A minibinder against the V-type domain of goldfish CD166

The starting design is a helical minibinder of 84 residues that rests its first, third and fifth helices against the Ig-like V-type domain of the CD166 antigen homolog from Carassius auratus.

Starting design: SKKMKRFARKIRKRLLKNKEARKVFERILKMNPKQGMIAGAYLILIHDKGENSEEKLEKILEIAKEAVKNGEEVDEDELFEIVQ

Target: VGTVIGLYGETIVVPCNDGTKKPDGLIFTKWKYVKDDGSPGDLLVKQAQKDEATVSATDGYKSRVSIAANSSLLIARGSLADQRVFTCMVVSFTNLEEYSVEVKV

Structure prediction before any mutation:
Amino acid sequence: VGTVIGLYGETIVVPCNDGTKKPDGLIFTKWKYVKDDGSPGDLLVKQAQKDEATVSATDGYKSRVSIAANSSLLIARGSLADQRVFTCMVVSFTNLEEYSVEVKV
Amino acid sequence: SKKMKRFARKIRKRLLKNKEARKVFERILKMNPKQGMIAGAYLILIHDKGENSEEKLEKILEIAKEAVKNGEEVDEDELFEIVQ
Repeated sequence: VGTVIGLYGETIVVPCNDGTKKPDGLIFTKWKYVKDDGSPGDLLVKQAQKDEATVSATDGYKSRVSIAANSSLLIARGSLADQRVFTCMVVSFTNLEEYSVEVKV
Repeated sequence: SKKMKRFARKIRKRLLKNKEARKVFERILKMNPKQGMIAGAYLILIHDKGENSEEKLEKILEIAKEAVKNGEEVDEDELFEIVQ
């Protein structure tokens, strides 16, 4: 589990793995977290064949999350509400991996 | 094919406690291994959302059956719409 420091009011960049290389045969990348009640908090899915990610985020993330070309999660206008663990799930024809990053603001 | 077998094992492990999704995965794999891997990825999305919708699982199975029947690849857009 990695850790990143976000600054209030600025975009938080949360790396998926090391943020530099996509696996061969990528099918999609999903970003998620766990809500306070333990249920899944979905943010977005970027299908490799699509130019744009599909954002499923609700509440305070709906307009603030996106995905960078290197699969990093971007959270606009960082706040204390973003101080949590985010997980990317990377699915390719050859592998399924999850990487978790703790954000501190 | 070695990489495909490893991926199938990872999918099975991820779906271990979702018996109905595993059954659908195995059925599609038997029909066509490549289509099974693609469908398996989207079955992981259903599982990851915490859903146990048999309706969605049946729709995914039917899409895979049609793709195999027609000699086509499964439509990832159609699969994604189901798991949303």

Helix 1 follows the target from V91 to E98. Helix 3 lies across target I27, F28 and M89 and brings an acid to target K30 and K32. Helix 5 meets the target between V45 and T54.

Every structure and outcome here comes from prediction, with no affinity measured. Each step alters the parent, the best design so far. Residues belong to the binder unless marked as the target's.

Step 1. Problem: E76, in helix 5, rests against target Q49. What does the replacement E76V do? Solution: Computed binding goes down, and the parent stays. V76 makes a backbone hydrogen bond to target Q47 but leaves target Q49. A short, uncharged side chain branched at its beta carbon may suit this polar, helical site poorly.

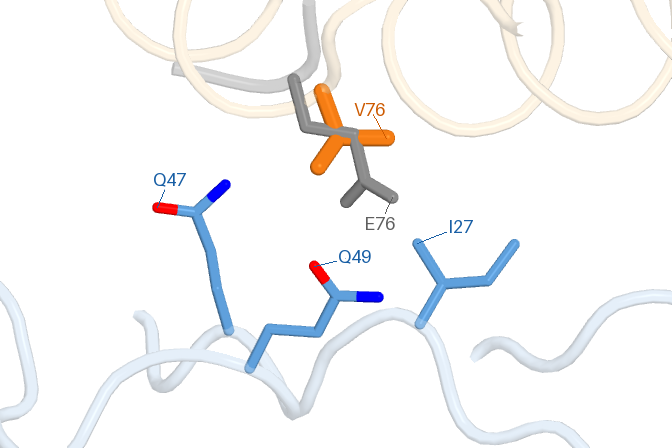
E76V beside target I27, Q47 and Q49, with the old side chain gray, the new one orange and target residues blue. These views use one predicted model apiece and draw its polar contacts as dashes; the discussion ignores those that don't recur across predictions.

Step 2. Problem: K10, in helix 1, has a hydrogen bond to target N95 and a salt bridge to target E97. What happens when K10E reverses its charge? Solution: Computed binding holds about level, so the parent stays. E10 only grazes target L96, while L45 gains contact with target V45. The lysine's bonds may be worth little, as is common where water competes for them.

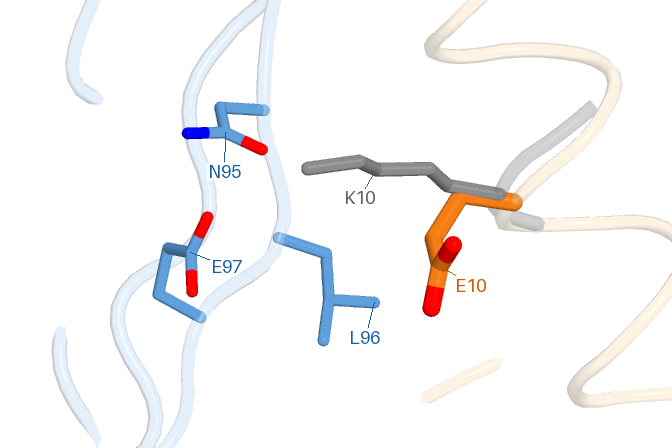
K10E with target N95, L96 and E97.

Step 3. Problem: How does E76I fare, putting isoleucine where glutamate meets target Q49? Solution: It lowers computed binding and is set aside. I76 still touches target Q49, but D77 loses its hydrogen bond to that residue and A41 leaves target I27. As with valine, branching or the missing charge may be the cost.

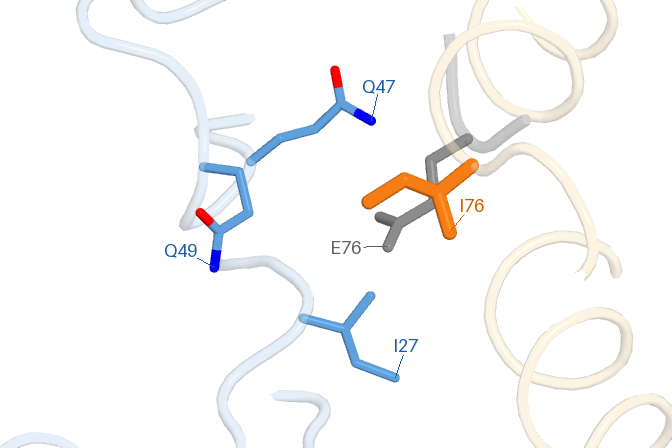
E76I near target I27, Q47 and Q49.

Step 4. Problem: Y42, in helix 3, lies against target I27 and F28 and hydrogen-bonds to target Q47. D77, in helix 5, hydrogen-bonds to target Q49 and pairs with target K50. What follows from Y42F with D77N? Solution: Computed binding goes down, and neither is kept. F42 retains the nonpolar contacts without the hydrogen bond, N77 bonds to target Q47 and Q49 without the salt bridge, and A41 leaves target I27. The lost hydroxyl, the lost charge or both could be responsible.

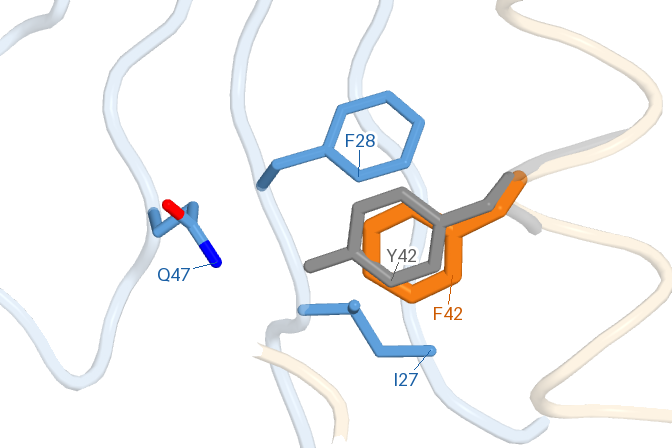
Y42F with target I27, F28 and Q47.

Step 5. Problem: In helix 3, K34 has no stable partner on the target. D48 forms salt bridges with target K30 and K32, touches target M89 and sits near the target acids D42 and E98. What do K34R and D48E do together? Solution: Computed binding goes up, and this variant becomes the parent. R34 reaches target F93. E48 keeps the salt bridges and is no longer close to target D42, although I44 loses target L96. Added packing or eased repulsion could explain the gain, and the pair does not tell us which.

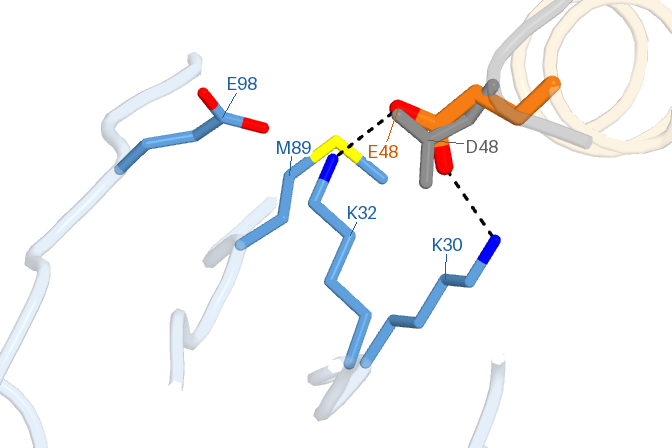
D48E among target K30, K32, M89 and E98.

Step 6. Problem: E76T puts a small polar residue in place of the glutamate beside target Q49. What is the effect? Solution: Down goes computed binding, and E76 stays. T76 hydrogen-bonds to target Q49 and, through its backbone, to target Q47, while A41 loses target I27. Threonine is uncharged and beta-branched like valine and isoleucine, which suggests a shared drawback that hydrogen bonding does not offset.

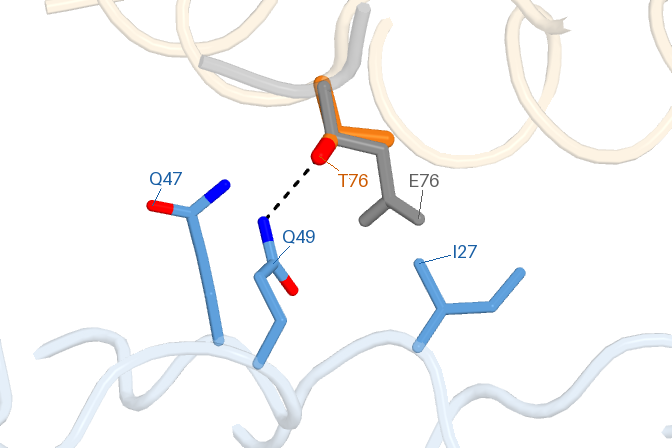
E76T beside target I27, Q47 and Q49.

Step 7. Problem: K3, early in helix 1, touches target T94. Does K3S make a difference? Solution: Computed binding is essentially unchanged, and the parent stands. Serine also touches target T94, so the lysine's length and charge appear dispensable.

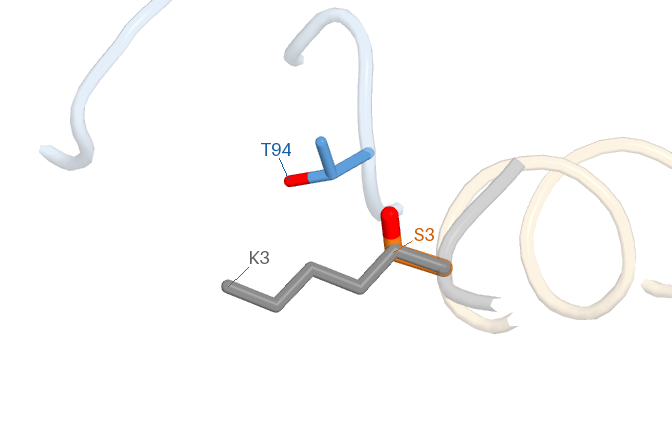
K3S next to target T94.

Step 8. Problem: L45, in helix 3, sits against target F28 and K30. What comes of L45M, an exchange of one hydrophobic residue for another? Solution: Computed binding goes down sharply, so leucine remains. M45 touches target F28 and V45 but leaves target K30, and F7 loses a contact with target L96. The site probably depends on leucine's forked shape as well as its hydrophobicity.

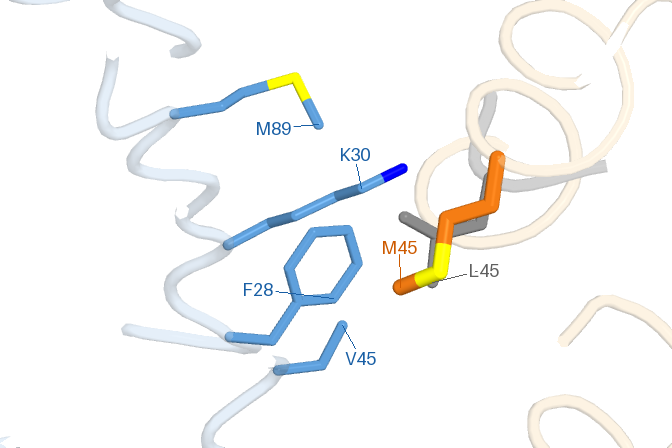
L45M with target F28, K30, V45 and M89.

Step 9. Problem: K49, in helix 3, just brushes target D42, while F80, in helix 5, covers target V45, Q47 and T54. How do K49P and F80M fare together? Solution: Computed binding goes far down, and the pair is dropped. The binder cannot be placed reliably, so there are no new contacts to read. Proline lacks a backbone amide hydrogen and may disturb helix 3, but this step alone cannot assign the blame.

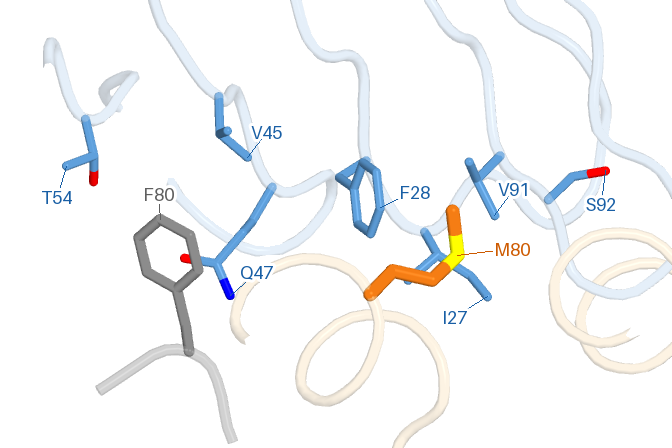
F80M, with the variant laid onto the earlier design's pose, near target residues including F28, V45, Q47 and T54.

Step 10. Problem: What does F80M do alone, at that same patch of target V45, Q47 and T54? Solution: Computed binding goes up, and M80 joins R34 and E48 in the new parent. Methionine keeps the ring's partners, L45 gains target V45, and the E76 backbone bonds to target Q47. A flexible side chain may let its neighbors settle more snugly. This also points to K49P as the likely trouble in step 9.

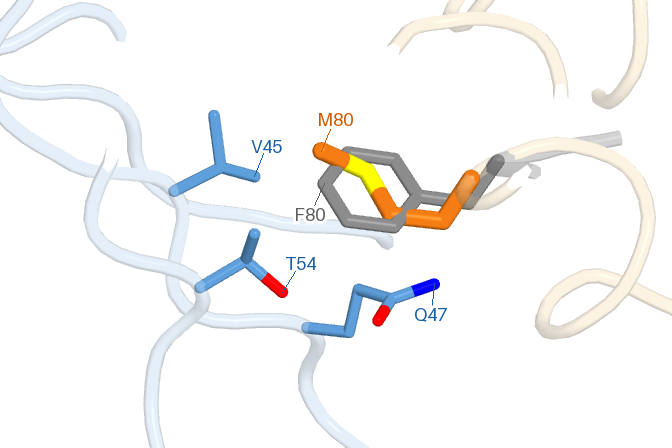
F80M against target V45, Q47 and T54.

Step 11. Problem: F7, in helix 1, lies along target V91 through N95, and A41, in helix 3, meets target I27 and F28. What should we expect from F7D with A41L? Solution: Computed binding goes down steeply, and the parent stays. The prediction yields no dependable arrangement of the complex. Aspartate may be costly beside nonpolar groups, or leucine may crowd a space sized for alanine, but the effects cannot be separated.

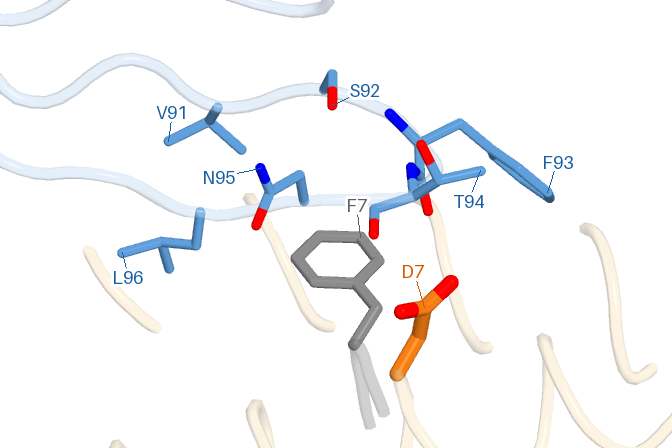
F7D with target V91 through L96.

Step 12. Problem: L45 now contacts target F28, K30 and V45. What about L45N, similar in size but polar? Solution: The drop in computed binding is large, and the replacement is discarded. N45 hydrogen-bonds to target K30, and H47 picks up target P40 and D42. However, E48 loses its salt bridges to target K30 and K32, and F7 leaves target S92. Leucine seems to fill a nonpolar site and also help hold the neighboring charges in place.

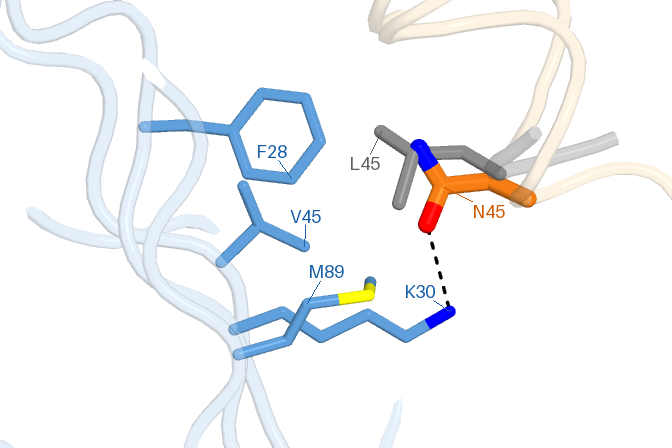
L45N among target F28, K30, V45 and M89.

Step 13. Problem: M80 lies over target V45, Q47 and T54. How does M80E, of similar reach but charged, compare? Solution: It sends computed binding far down, so M80 stays. E80 still touches target Q47 and T54, but both it and L45 lose target V45. That valine probably wants a nonpolar cover, which methionine or phenylalanine can supply and a carboxylate cannot.

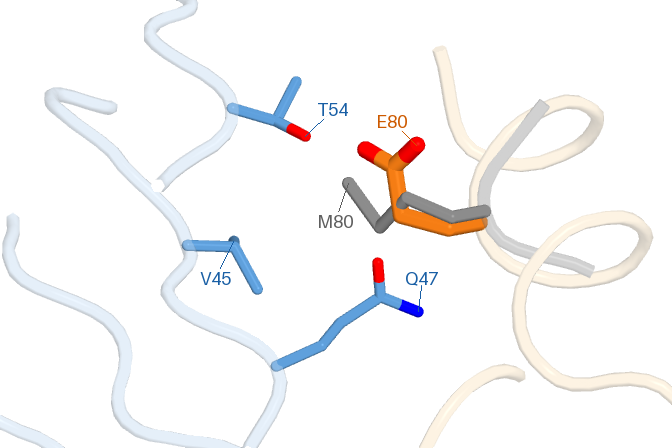
M80E beside target V45, Q47 and T54.

Step 14. Problem: K3R offers arginine in place of the lysine touching target T94. What results? Solution: Computed binding hardly moves, and the parent is retained. R3 makes the same contact. With serine, lysine and arginine scoring alike, this side chain probably contributes little.

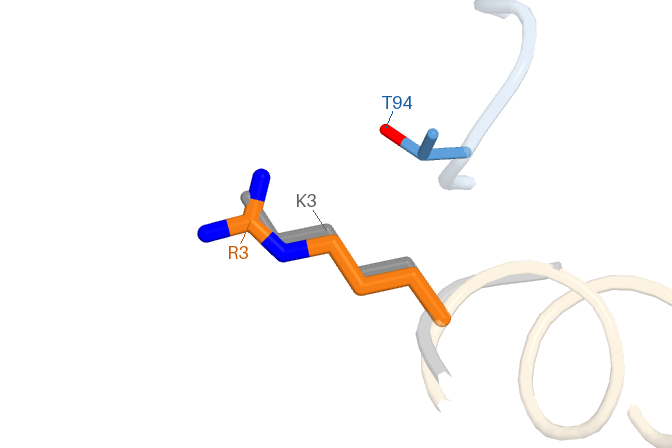
K3R next to target T94.

Step 15. Problem: E48 pairs with target K30 and K32 and touches target M89. E76 meets target Q49 and bonds through its backbone to target Q47. What do E48V and E76D bring? Solution: Computed binding goes down heavily, and neither is carried forward. V48 touches target K30 without any salt bridge, D76 merely skims target F93, and A41 loses target F28. Leaving the target lysines unpaired is a plausible cause, though the shorter acid at 76 may share the blame.

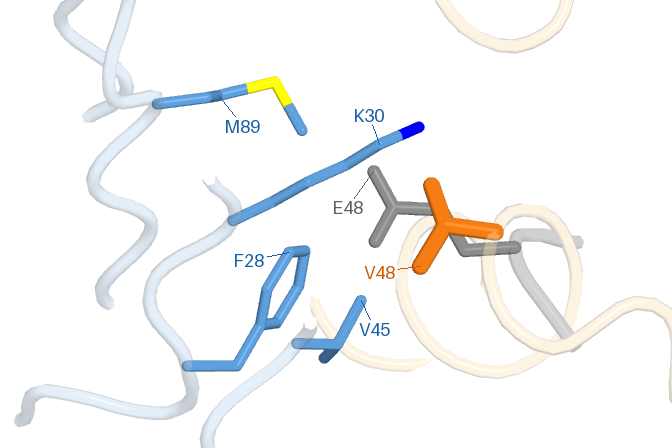
E48V, with the old binder laid onto the new pose, near target F28, K30, V45 and M89.

Step 16. Problem: F7 spreads over target V91, S92, F93, T94 and N95. What happens with the smaller side chain of F7L? Solution: Computed binding goes up, making this variant the parent. L7 keeps only target F93 and N95, R6 gains target N95, and Y42 loses target I27. The contacts alone do not explain the gain, though leucine may let helix 1 sit more comfortably against the target loop.

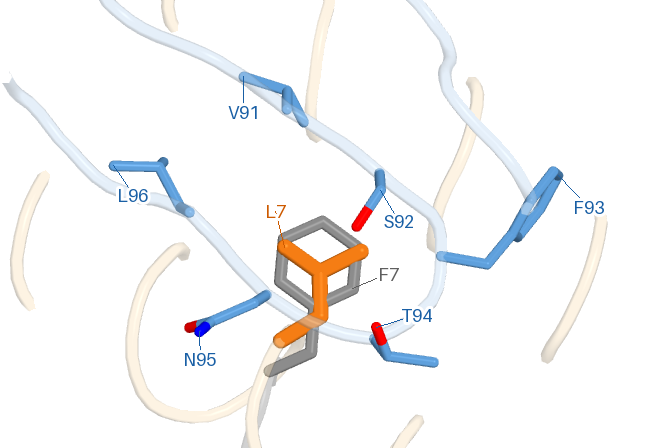
F7L with target V91 through L96.

Step 17. Problem: L45V shortens the side chain that meets target F28, K30 and V45. Where does that leave the design? Solution: Computed binding goes far down, and the parent stands. The new valine has no lasting contact with the target, and the binder shifts. M37 and I44 move onto target F28, and I44 also meets target V91, while K3 leaves target T94 and R6 and L7 leave target N95. Valine is probably too short to fill leucine's place.

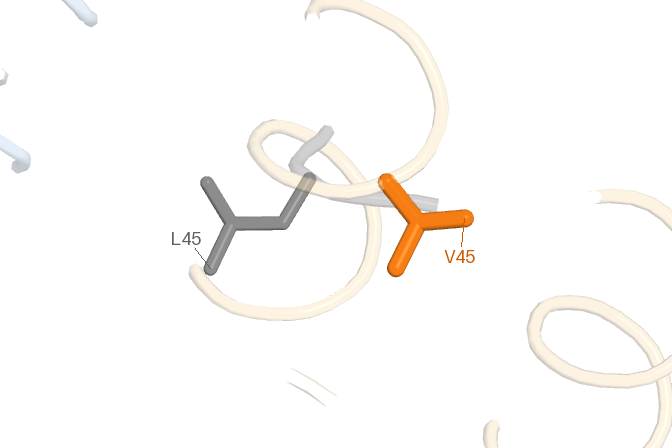
L45V, with the old binder laid onto the new pose and no target residue near enough to be drawn.

The best design overall comes from step 16. It carries F7L, K34R, D48E and F80M, and its computed binding is far above that of the start.

Final design: SKKMKRLARKIRKRLLKNKEARKVFERILKMNPRQGMIAGAYLILIHEKGENSEEKLEKILEIAKEAVKNGEEVDEDELMEIVQ

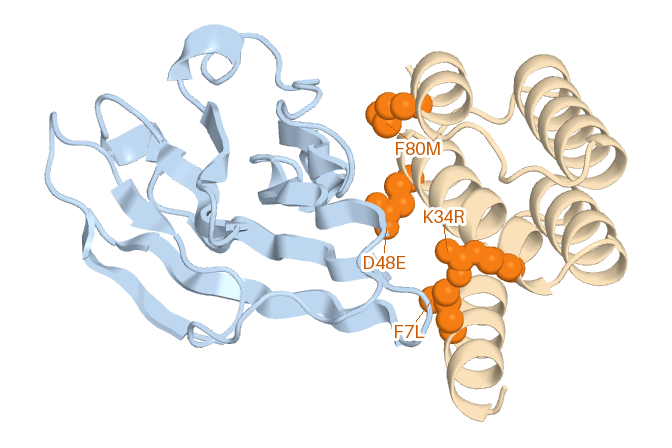
The final complex, with the target pale blue, the binder pale orange and side chains that differ from the start as orange spheres.

What, then, does this target want? The predictions favor a closely fitted nonpolar center. Leucine at binder position 45, against target F28, K30 and V45, is the clearest preference, since methionine, asparagine and valine all do far worse. At 80, over target V45, Q47 and T54, methionine beats phenylalanine and far outdoes glutamate. At 7, beside target F93, leucine is preferred to phenylalanine.

Around that center, the predictions favor glutamate at 76 and an acid at 48 facing target K30 and K32. The support for E48, R34, A41, Y42 and D77 is less direct, because those positions change only in pairs. Positions 3 and 10 tolerate the replacements tried. The things to avoid are polar residues in the nonpolar center, uncharged beta-branched residues at 76 and, probably, proline at 49.